# Fitting an antibody to a charged, helical Ras-GEF surface

A surface crowded with charges is awkward to bind. Each polar group that the binder buries gives up water and needs a replacement partner, while the nonpolar side chains in between need a close fit. Our site poses this problem across helices and an adjoining loop in the N-terminal Ras-GEF domain of Ras guanine nucleotide exchange factor I from *Dictyostelium discoideum*.

Target sequence: LGPQVKAASLNKLVILLTPENNHDLEYTKTFLLMYQSFTTPEILLQKLIQRYHVPQKAGQSVAEWRQRSTHIQLRVLNVLKTWIKDYFSDFSEKLILAIKSLLESMRQTGNMSYAKVISDALNSGL

Starting antibody Fv: VH: QVQLQESGPGLVKPSQTLSLTCSFSGFSISTVGMTVGWIRQPSGKGLEWLAYISSSPRKYYNPSLKSRLTISKDTSKNQVSLKITSVTAADTAVYFCARVDDGNFEYWGQGTLVTVSS VL: DIQMTQSTSSLSASVGDRVTITCRASQRIDMQLAWYQQKPGKAVKLLIYYAEYLQSGVPSRFSGSGSGTDYTLTISSLQQEDFATYFCQQYERRPWTFGQGTKLEIK

Folding the sequences together gives this model.
């Protein structure tokens, strides 16, 4: 087996990849180049989808929660777009179906611009 | 409260090196992911991105000026610096530093005018 | 390089008017577009990021829209303090580039 990464360690790496604040523009490309040395495309997509669904913290107002969610979701969106556009060979047919399911969830929750960015990226790779 | 301020020489002669410093408060260049960039605006013209540096530190330069630019940071002083070598009149501009978020410029300094004249 | 074009360099309007400023990218930029306000003697101010999200502290009369290559900034009811120069900027890929600006003037 290649390097084994604990779920908690991978969660920390995904948070660093998709931070609420202080986004390091260069980590996305480096991460996407190297991640298969310590995890799989299936697990990474699962973690990004989990990250996209930002929980409301105790004591956090709806307005604060929405603002935090927007920032994190835009990071996830950028990671997904870059991954699909520049590393399309990483995606199995099963993973493409999972992304299409995420797109539908985005449309149903009113995030039409997010869905368009991802669907456009998919169409260019398909 | 986030604030940035540029300082520079005001006047520089052609062929010399222009040195600029960005001092800021309300954030640290050492914070993971933190990025500061430079933008310039020649009189009556549009804005041109020059470079940025991240906390890690990764540096990126506008290819049109890359051979003449050097960006650096001083974490102990919480400052970012830009040098432009071999200046000409075309480098006369107001120079801004700004905090970067995802490639947009979240907070800007007031700008500092640099004139290249003999 | 992605060229950003603001075809209107100057626009005249009155207080209370609805104003639309346009910006076109030479290539698709996937909503990675920002709008800035510049007034003489003041720091440049970020208004809109990711084409449609309002920066904290920016009045709700400002809004952004667009997709692909065509983007707009709208001011729903122009105020005296909104007379300024407006720039769009793409950040989809380096080098990051700006439009030439649109100066909004009192009619």
């Amino acid at each position: 087996l290649g390097p084994q990464v604990k779920a908690a360690s991978l969660n920390k790496l995904v948070i660093l990849l998709t931070p609420e604040n202080n986004h390091d523009l260069e980590y996305t490309k480096t991460f996407l180049l190297m991640y298969q040395s310590f995890t799989t495309p299936e697990i990474l997509l699962q973690k990004l989808i989990q990250r996209y669904h930002v929980p409301q913290k105790a004591g956090q107002s709806v307005a604060e929660w929405r603002q935090r969610s927007t920032h994190i979701q835009l990071r996830v969106l950028n990671v997904l777009k870059t991954w699909i556009k520049d590393y399309f060979s990483d995606f199995s047919e099963k993973l493409i179906l999972a992304i299409k399911s995420l797109l539908e969830s985005m449309r149903q929750t009113g995030n039409m611009s997010y869905a368009k960015v991802i669907s456009d990226a998919l169409n260019s790779g398909l | 409260q986030v604030q940035l301020q540029e300082s520079g020489p005001g006047l520089v002669k052609p062929s010399q090196t222009l040195s600029l410093t960005c001092s800021f408060s309300g954030f640290s260049i050492s914070t993971v992911g933190m990025t500061v960039g430079w933008i310039r605006q020649p009189s009556g013209k549009g804005l041109e991105w020059l470079a940025y540096i991240s906390s890690s530190p990764r540096k990126y330069y506008n290819p049109s000026l890359k051979s003449r630019l050097t960006i650096s940071k001083d974490t102990s002083k919480n400052q970012v610096s830009l040098k432009i070598t071999s200046v000409t009149a075309a480098d006369t501009a107001v120079y801004f530093c700004a905090r970067v978020d995802d490639g947009n410029f979240e907070y800007w300094g007031q700008g500092t005018l640099v004139t290249v004249s003999s | 390089d992605i060229q950003m074009t603001q075809s209107t360099s100057s626009l005249s309007a009155s207080v209370g008017d609805r104003v639309t400023i346009t910006c076109r990218a030479s290539q698709r930029i996937d909503m990675q577009l920002a709008w800035y306000q510049q007034k003489p003697g003041k720091a440049v101010k970020l208004l809109i990021y990711y084409a449609e999200y309002l920066q904290s502290g920016v009045p709700s009369r400002f809004s952004g829209s667009g997709s692909g290559t065509d983007y707009t900034l709208t001011i729903s009811s122009l105020q005296q303090e909104d007379f300024a120069t407006y720039f769009c900027q793409q950040y989809e890929r380096r080098p990051w580039t700006f439009g030439q600006g649109t100066k909004l003037e009192i009619k």

All structures and effects here come from comparing computed models of the interface, not from measurement. Numbering runs sequentially along each chain. Antibody residues are labelled heavy or light, and all others belong to the target. Each round is compared with the baseline, the best design so far.

## 1. Heavy V32I and light Y53F

In the heavy V32I and light Y53F variant, predicted recognition of the target is better. Both edits enter the baseline.

Light Y53, in CDR-L2, rests against target T70, L74 and Y114 and hydrogen-bonds to Y114. Phenylalanine keeps the packing without the bond, suggesting that the ring matters more than the hydroxyl. In CDR-H1, heavy V32 grazes target L16 and N22, and isoleucine grazes only N22. Neither edit can take sole credit.

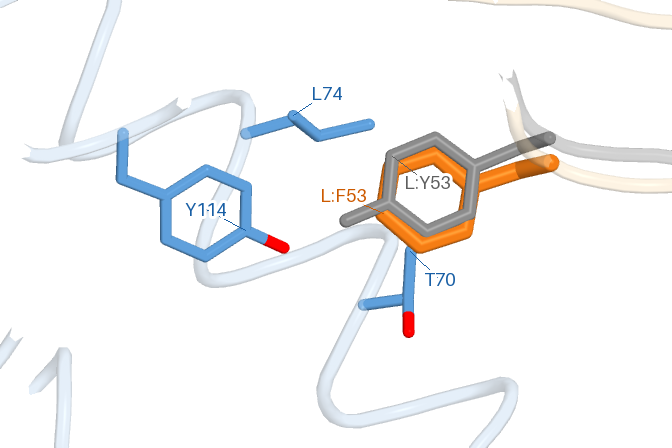
Light Y53F beside target T70, L74 and Y114, with the old side chain gray, the new one orange and target residues blue. In every panel, a dashed line is a polar contact in that particular model; the text counts only contacts that most of the models share.

## 2. Heavy I32E and light F53Y

Compared with the baseline, the binder carrying heavy I32E and light F53Y shows a slight loss of predicted affinity. The baseline stands.

The glutamate lies against target L16. The tyrosine regains its bond to Y114 but no longer packs against L74, and heavy Y60 loses its hydrogen bond to target E26. Both edits add polarity beside leucines, which may be costly, though their effects cannot be separated.

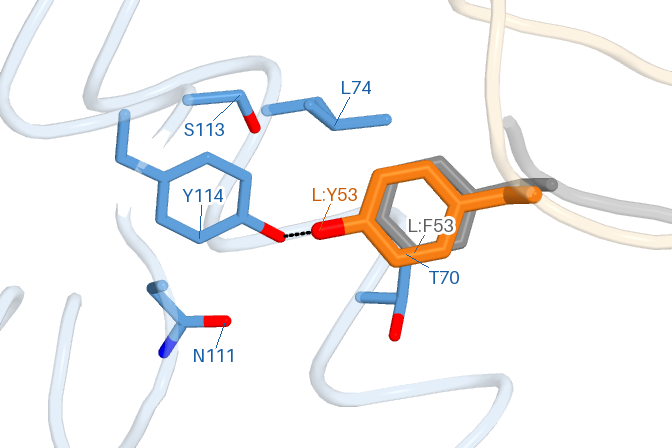
Light F53Y with target T70, L74, N111, S113 and Y114.

## 3. Light M31S

With light M31S, modelled binding improves slightly, and the edit is carried forward.

This CDR-L1 methionine only brushes target S113 and V117, and serine makes no lasting contact. Elsewhere, heavy R58 gains a hydrogen bond to target T30. Removing a long, poorly buried side chain may let the antibody settle a little better.

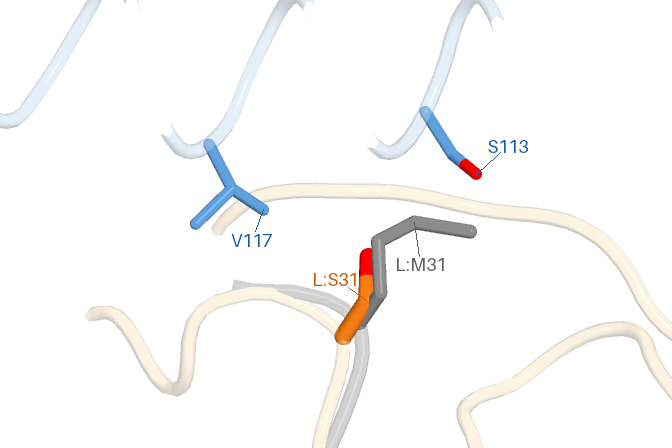
Light M31S near target S113 and V117.

## 4. Heavy D102S

In the heavy D102S variant, computed recognition is poorer, so the baseline is unchanged.

The CDR-H3 aspartate hydrogen-bonds to target H23, packs against it and forms a salt bridge with R75. Serine keeps the H23 contacts and adds a backbone-to-backbone bond there, but offers R75 only a hydrogen bond. The lost charge pairing plausibly outweighs the additions.

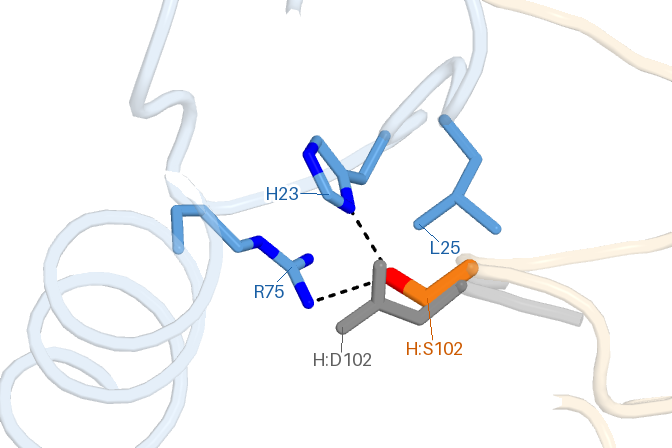
Heavy D102S among target H23, L25 and R75.

## 5. Heavy Y60R/D102S

Against the baseline, the binder carrying heavy Y60R/D102S shows a loss of predicted affinity and is set aside.

In CDR-H2, heavy Y60 packs against target E26 and hydrogen-bonds to it. Arginine substitutes a salt bridge, and heavy R58 also pairs with E26, abandoning T30. The serine again gives up the salt bridge to R75. New charge pairs in one place need not repay losses in another.

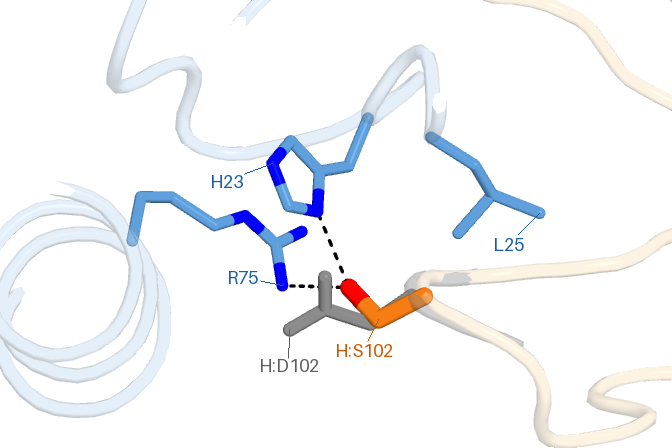
The heavy D102S edit with target H23, L25 and R75.

## 6. Heavy D102S and light Y91W

With heavy D102S and light Y91W, predicted binding improves. Both edits join the baseline.

Light Y91, in CDR-L3, has no stable contact, whereas the larger tryptophan reaches target L25. Heavy S102 loses the R75 salt bridge but bonds to H23, including backbone to backbone, and now also lies against L25.

Because the serine alone was unfavorable on this same baseline, the tryptophan accounts for the turnaround, probably by burying the leucine. Whether it would do as well beside the original aspartate is untested.

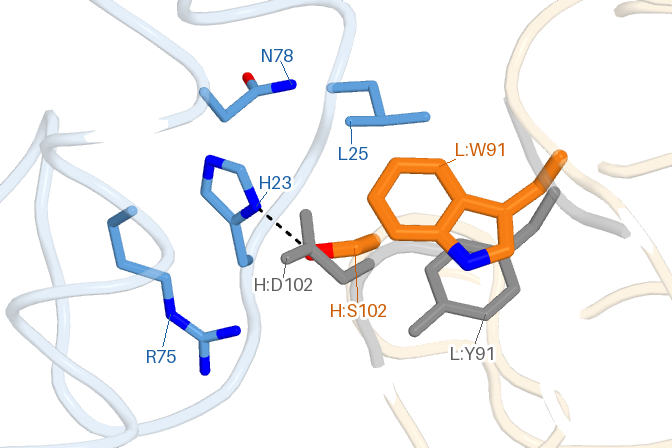
Heavy D102S and light Y91W with target H23, L25, R75 and N78.

## 7. Heavy M34S/S54N

In the heavy M34S/S54N variant, modelled recognition is about the same. Neither edit is kept.

Heavy position 34, in CDR-H1, skims target N22 with either side chain. In CDR-H2, asparagine turns a marginal contact with target D24 into packing and a hydrogen bond. Such a bond may merely replace one to water, or the two edits may offset each other.

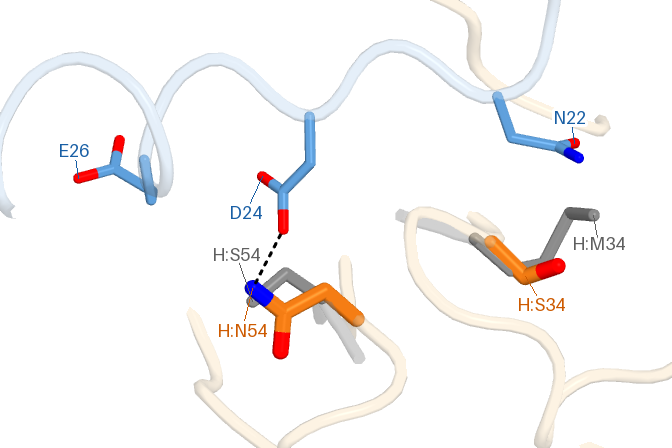
Heavy M34S/S54N near target N22, D24 and E26.

## 8. Heavy S55V and light W91I

Relative to the baseline, the binder carrying heavy S55V and light W91I shows lower expected affinity and is dropped.

Isoleucine scarcely reaches target L25, and heavy S102 loses its packing there too. The CDR-H2 valine gives up a faint contact with D24, while heavy R58 and heavy Y60 lose their bonds to T30 and E26. The result fits a need for a broad ring at light position 91, although the valine may contribute.

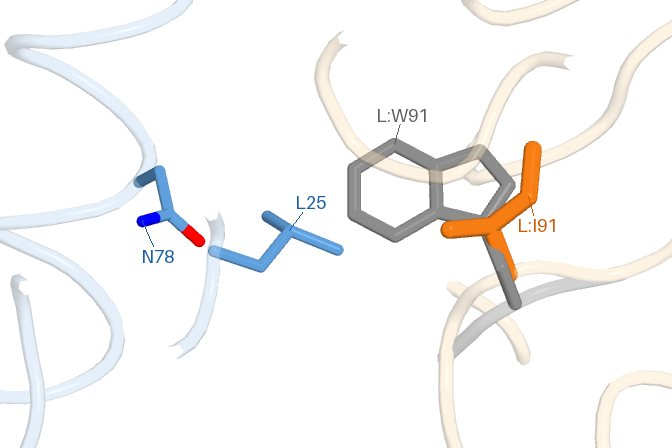
Light W91I beside target L25 and N78.

## 9. Heavy T35H/Y52N

With heavy T35H/Y52N, computed binding deteriorates. The baseline stays.

In CDR-H1, histidine hydrogen-bonds to target D24, which threonine only grazed. In CDR-H2, asparagine loses the tyrosine's glancing contact with E26. The bonds from heavy R58 and heavy Y60 again disappear, so the tyrosine may help position its neighbors, or the histidine may shift the fit.

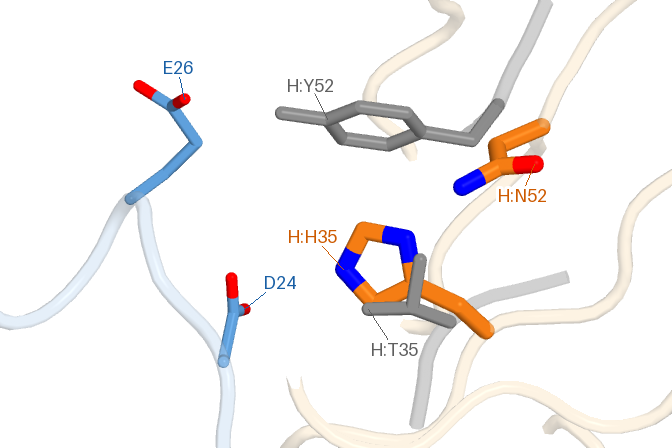
Heavy T35H/Y52N with target D24 and E26.

## 10. Heavy T35Y and light W96V

In the heavy T35Y and light W96V variant, predicted recognition is far poorer, and both edits are discarded.

In the baseline, heavy T35 brushes target D24, and light W96, in CDR-L3, brushes L25. The variant cannot be placed reliably on the target, so its contacts offer no explanation. Crowding by tyrosine and a cavity left by tryptophan are both conjectures.

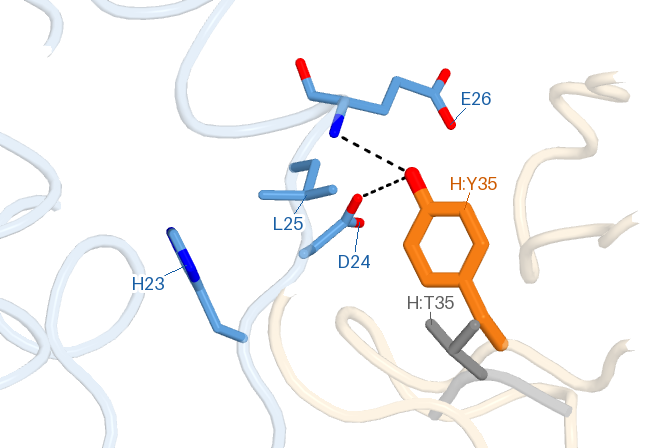
Heavy T35Y with target H23, D24, L25 and E26.

## 11. Heavy S56I/G103M

Compared with the baseline, the binder carrying heavy S56I/G103M shows a large loss of predicted affinity and is not retained.

Heavy S56, in CDR-H2, has no persistent contact, and heavy G103, in CDR-H3, just reaches target L25. No trustworthy bound arrangement emerges for the variant. Glycine permits tight spaces and unusual backbone angles, so methionine might distort the loop, but that edit is not isolated.

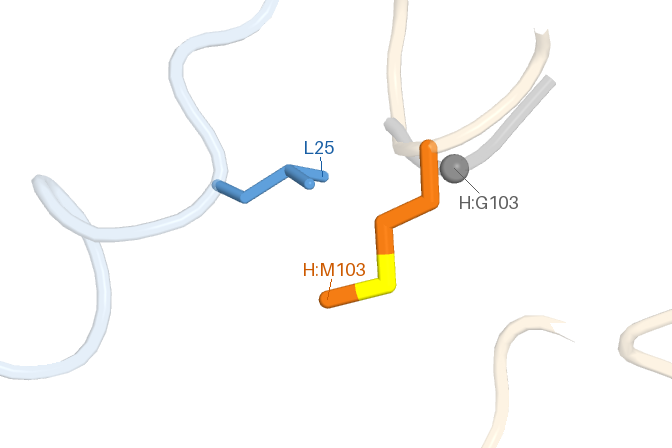
Heavy G103M next to target L25.

## 12. Heavy S54R

With heavy S54R, modelled binding deteriorates sharply. The baseline keeps its serine.

Where serine hardly met target D24, arginine forms a salt bridge with it and packs against both D24 and E26. However, heavy R58 and heavy Y60 lose their hydrogen bonds, and heavy S102 loses its packing against L25. Asparagine was tolerated here in round 7, so arginine's length or charge probably disrupts the surrounding fit.

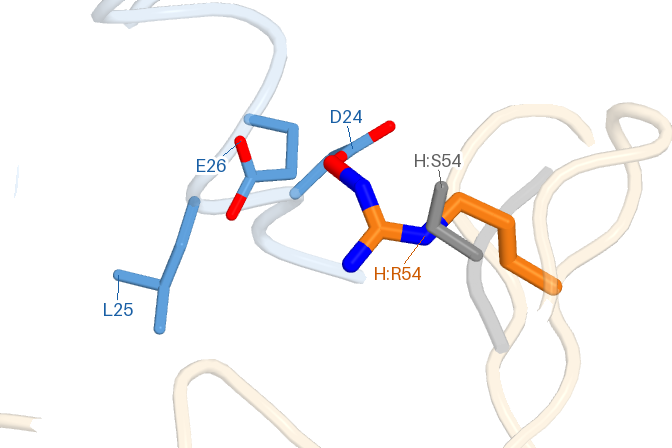
Heavy S54R beside target D24, L25 and E26.

## 13. Heavy S102L and light Y50M

In the heavy S102L and light Y50M variant, computed recognition is much poorer. Neither edit is adopted.

Leucine keeps the backbone bond to target H23 and packs against H23, R75 and N78, but sacrifices serine's side-chain hydrogen bond and its L25 contact. In CDR-L2, methionine fails to replace the tyrosine's packing against L74. Light R28 also loses its salt bridge to D120. Poorer coverage of both target leucines may explain the drop.

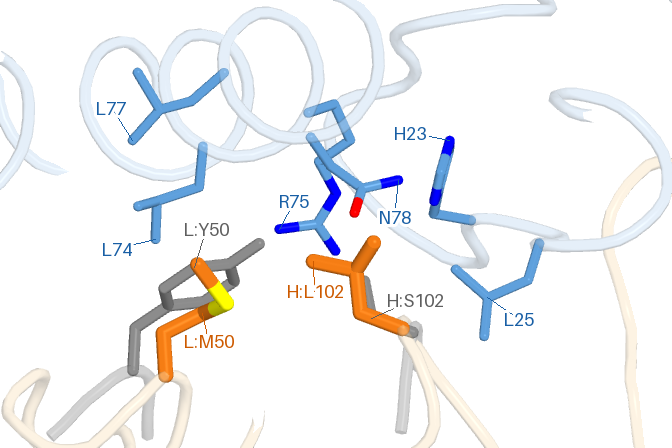
Heavy S102L and light Y50M with target H23, L25, L74, R75, L77 and N78.

## 14. Light R28D/Y49L

Against the baseline, the binder carrying light R28D/Y49L shows a large loss of expected affinity. The baseline holds.

Light R28, in CDR-L1, pairs with target D120 while lying near the like-charged K116. Light Y49, a framework residue, hydrogen-bonds to H71 and packs against H71 and L74. The variant's placement is too uncertain to interpret. Aspartate could repel D120 even while suiting K116, and leucine lacks both ring and hydroxyl.

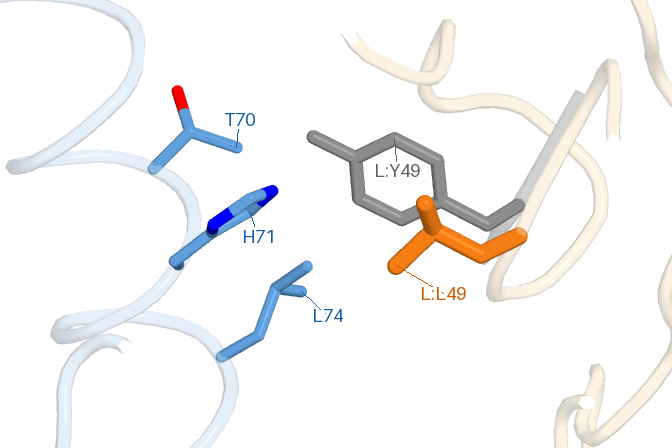
Light Y49L with target T70, H71 and L74.

## The highest-ranked design

The round 6 design, carrying heavy V32I/D102S and light M31S/Y53F/Y91W, ranks best. Its predicted binding is far better than that of the starting antibody, and its interface is modelled with confidence.

Final sequence: VH: QVQLQESGPGLVKPSQTLSLTCSFSGFSISTIGMTVGWIRQPSGKGLEWLAYISSSPRKYYNPSLKSRLTISKDTSKNQVSLKITSVTAADTAVYFCARVDSGNFEYWGQGTLVTVSS VL: DIQMTQSTSSLSASVGDRVTITCRASQRIDSQLAWYQQKPGKAVKLLIYYAEFLQSGVPSRFSGSGSGTDYTLTISSLQQEDFATYFCQQWERRPWTFGQGTKLEIK

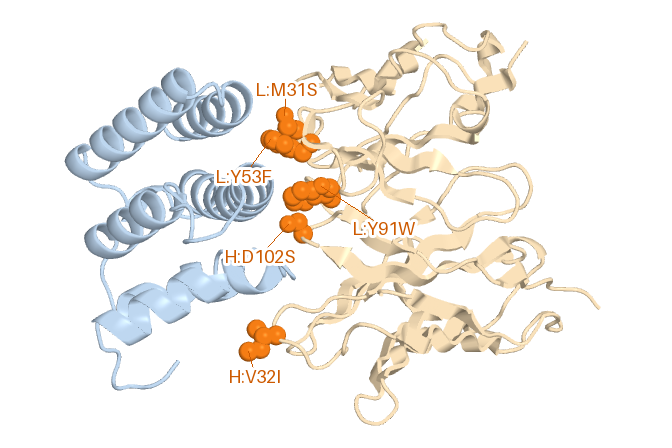
The whole final complex, with the target pale blue, the binder pale orange and side chains that differ from the start as orange spheres.

## What this target wants

The predictions favor aromatic cover for the target's leucines: light W91 against L25, and light Y49, Y50 and F53 around L74. Small, polar heavy S102 suits the H23 loop, but is favored only in the company of light W91.

Around these patches, the preferred model matches charges: heavy D101 with target R75, light D30 with K81 and K85, light E92 with K81, light R94 with E26, and light R28 with D120. It also keeps hydrogen bonds from heavy R58 to T30 and heavy Y60 to E26, whose loss often accompanies poorer predicted binding.

The predictions mildly favor a small residue at light position 31 and strongly disfavor arginine at heavy position 54. Paired edits also caution, less specifically, against adding bulk at heavy positions 35 and 103 or removing the rings of heavy Y52 and light W96. Above all, they argue against gaining one new contact at the expense of the network around it.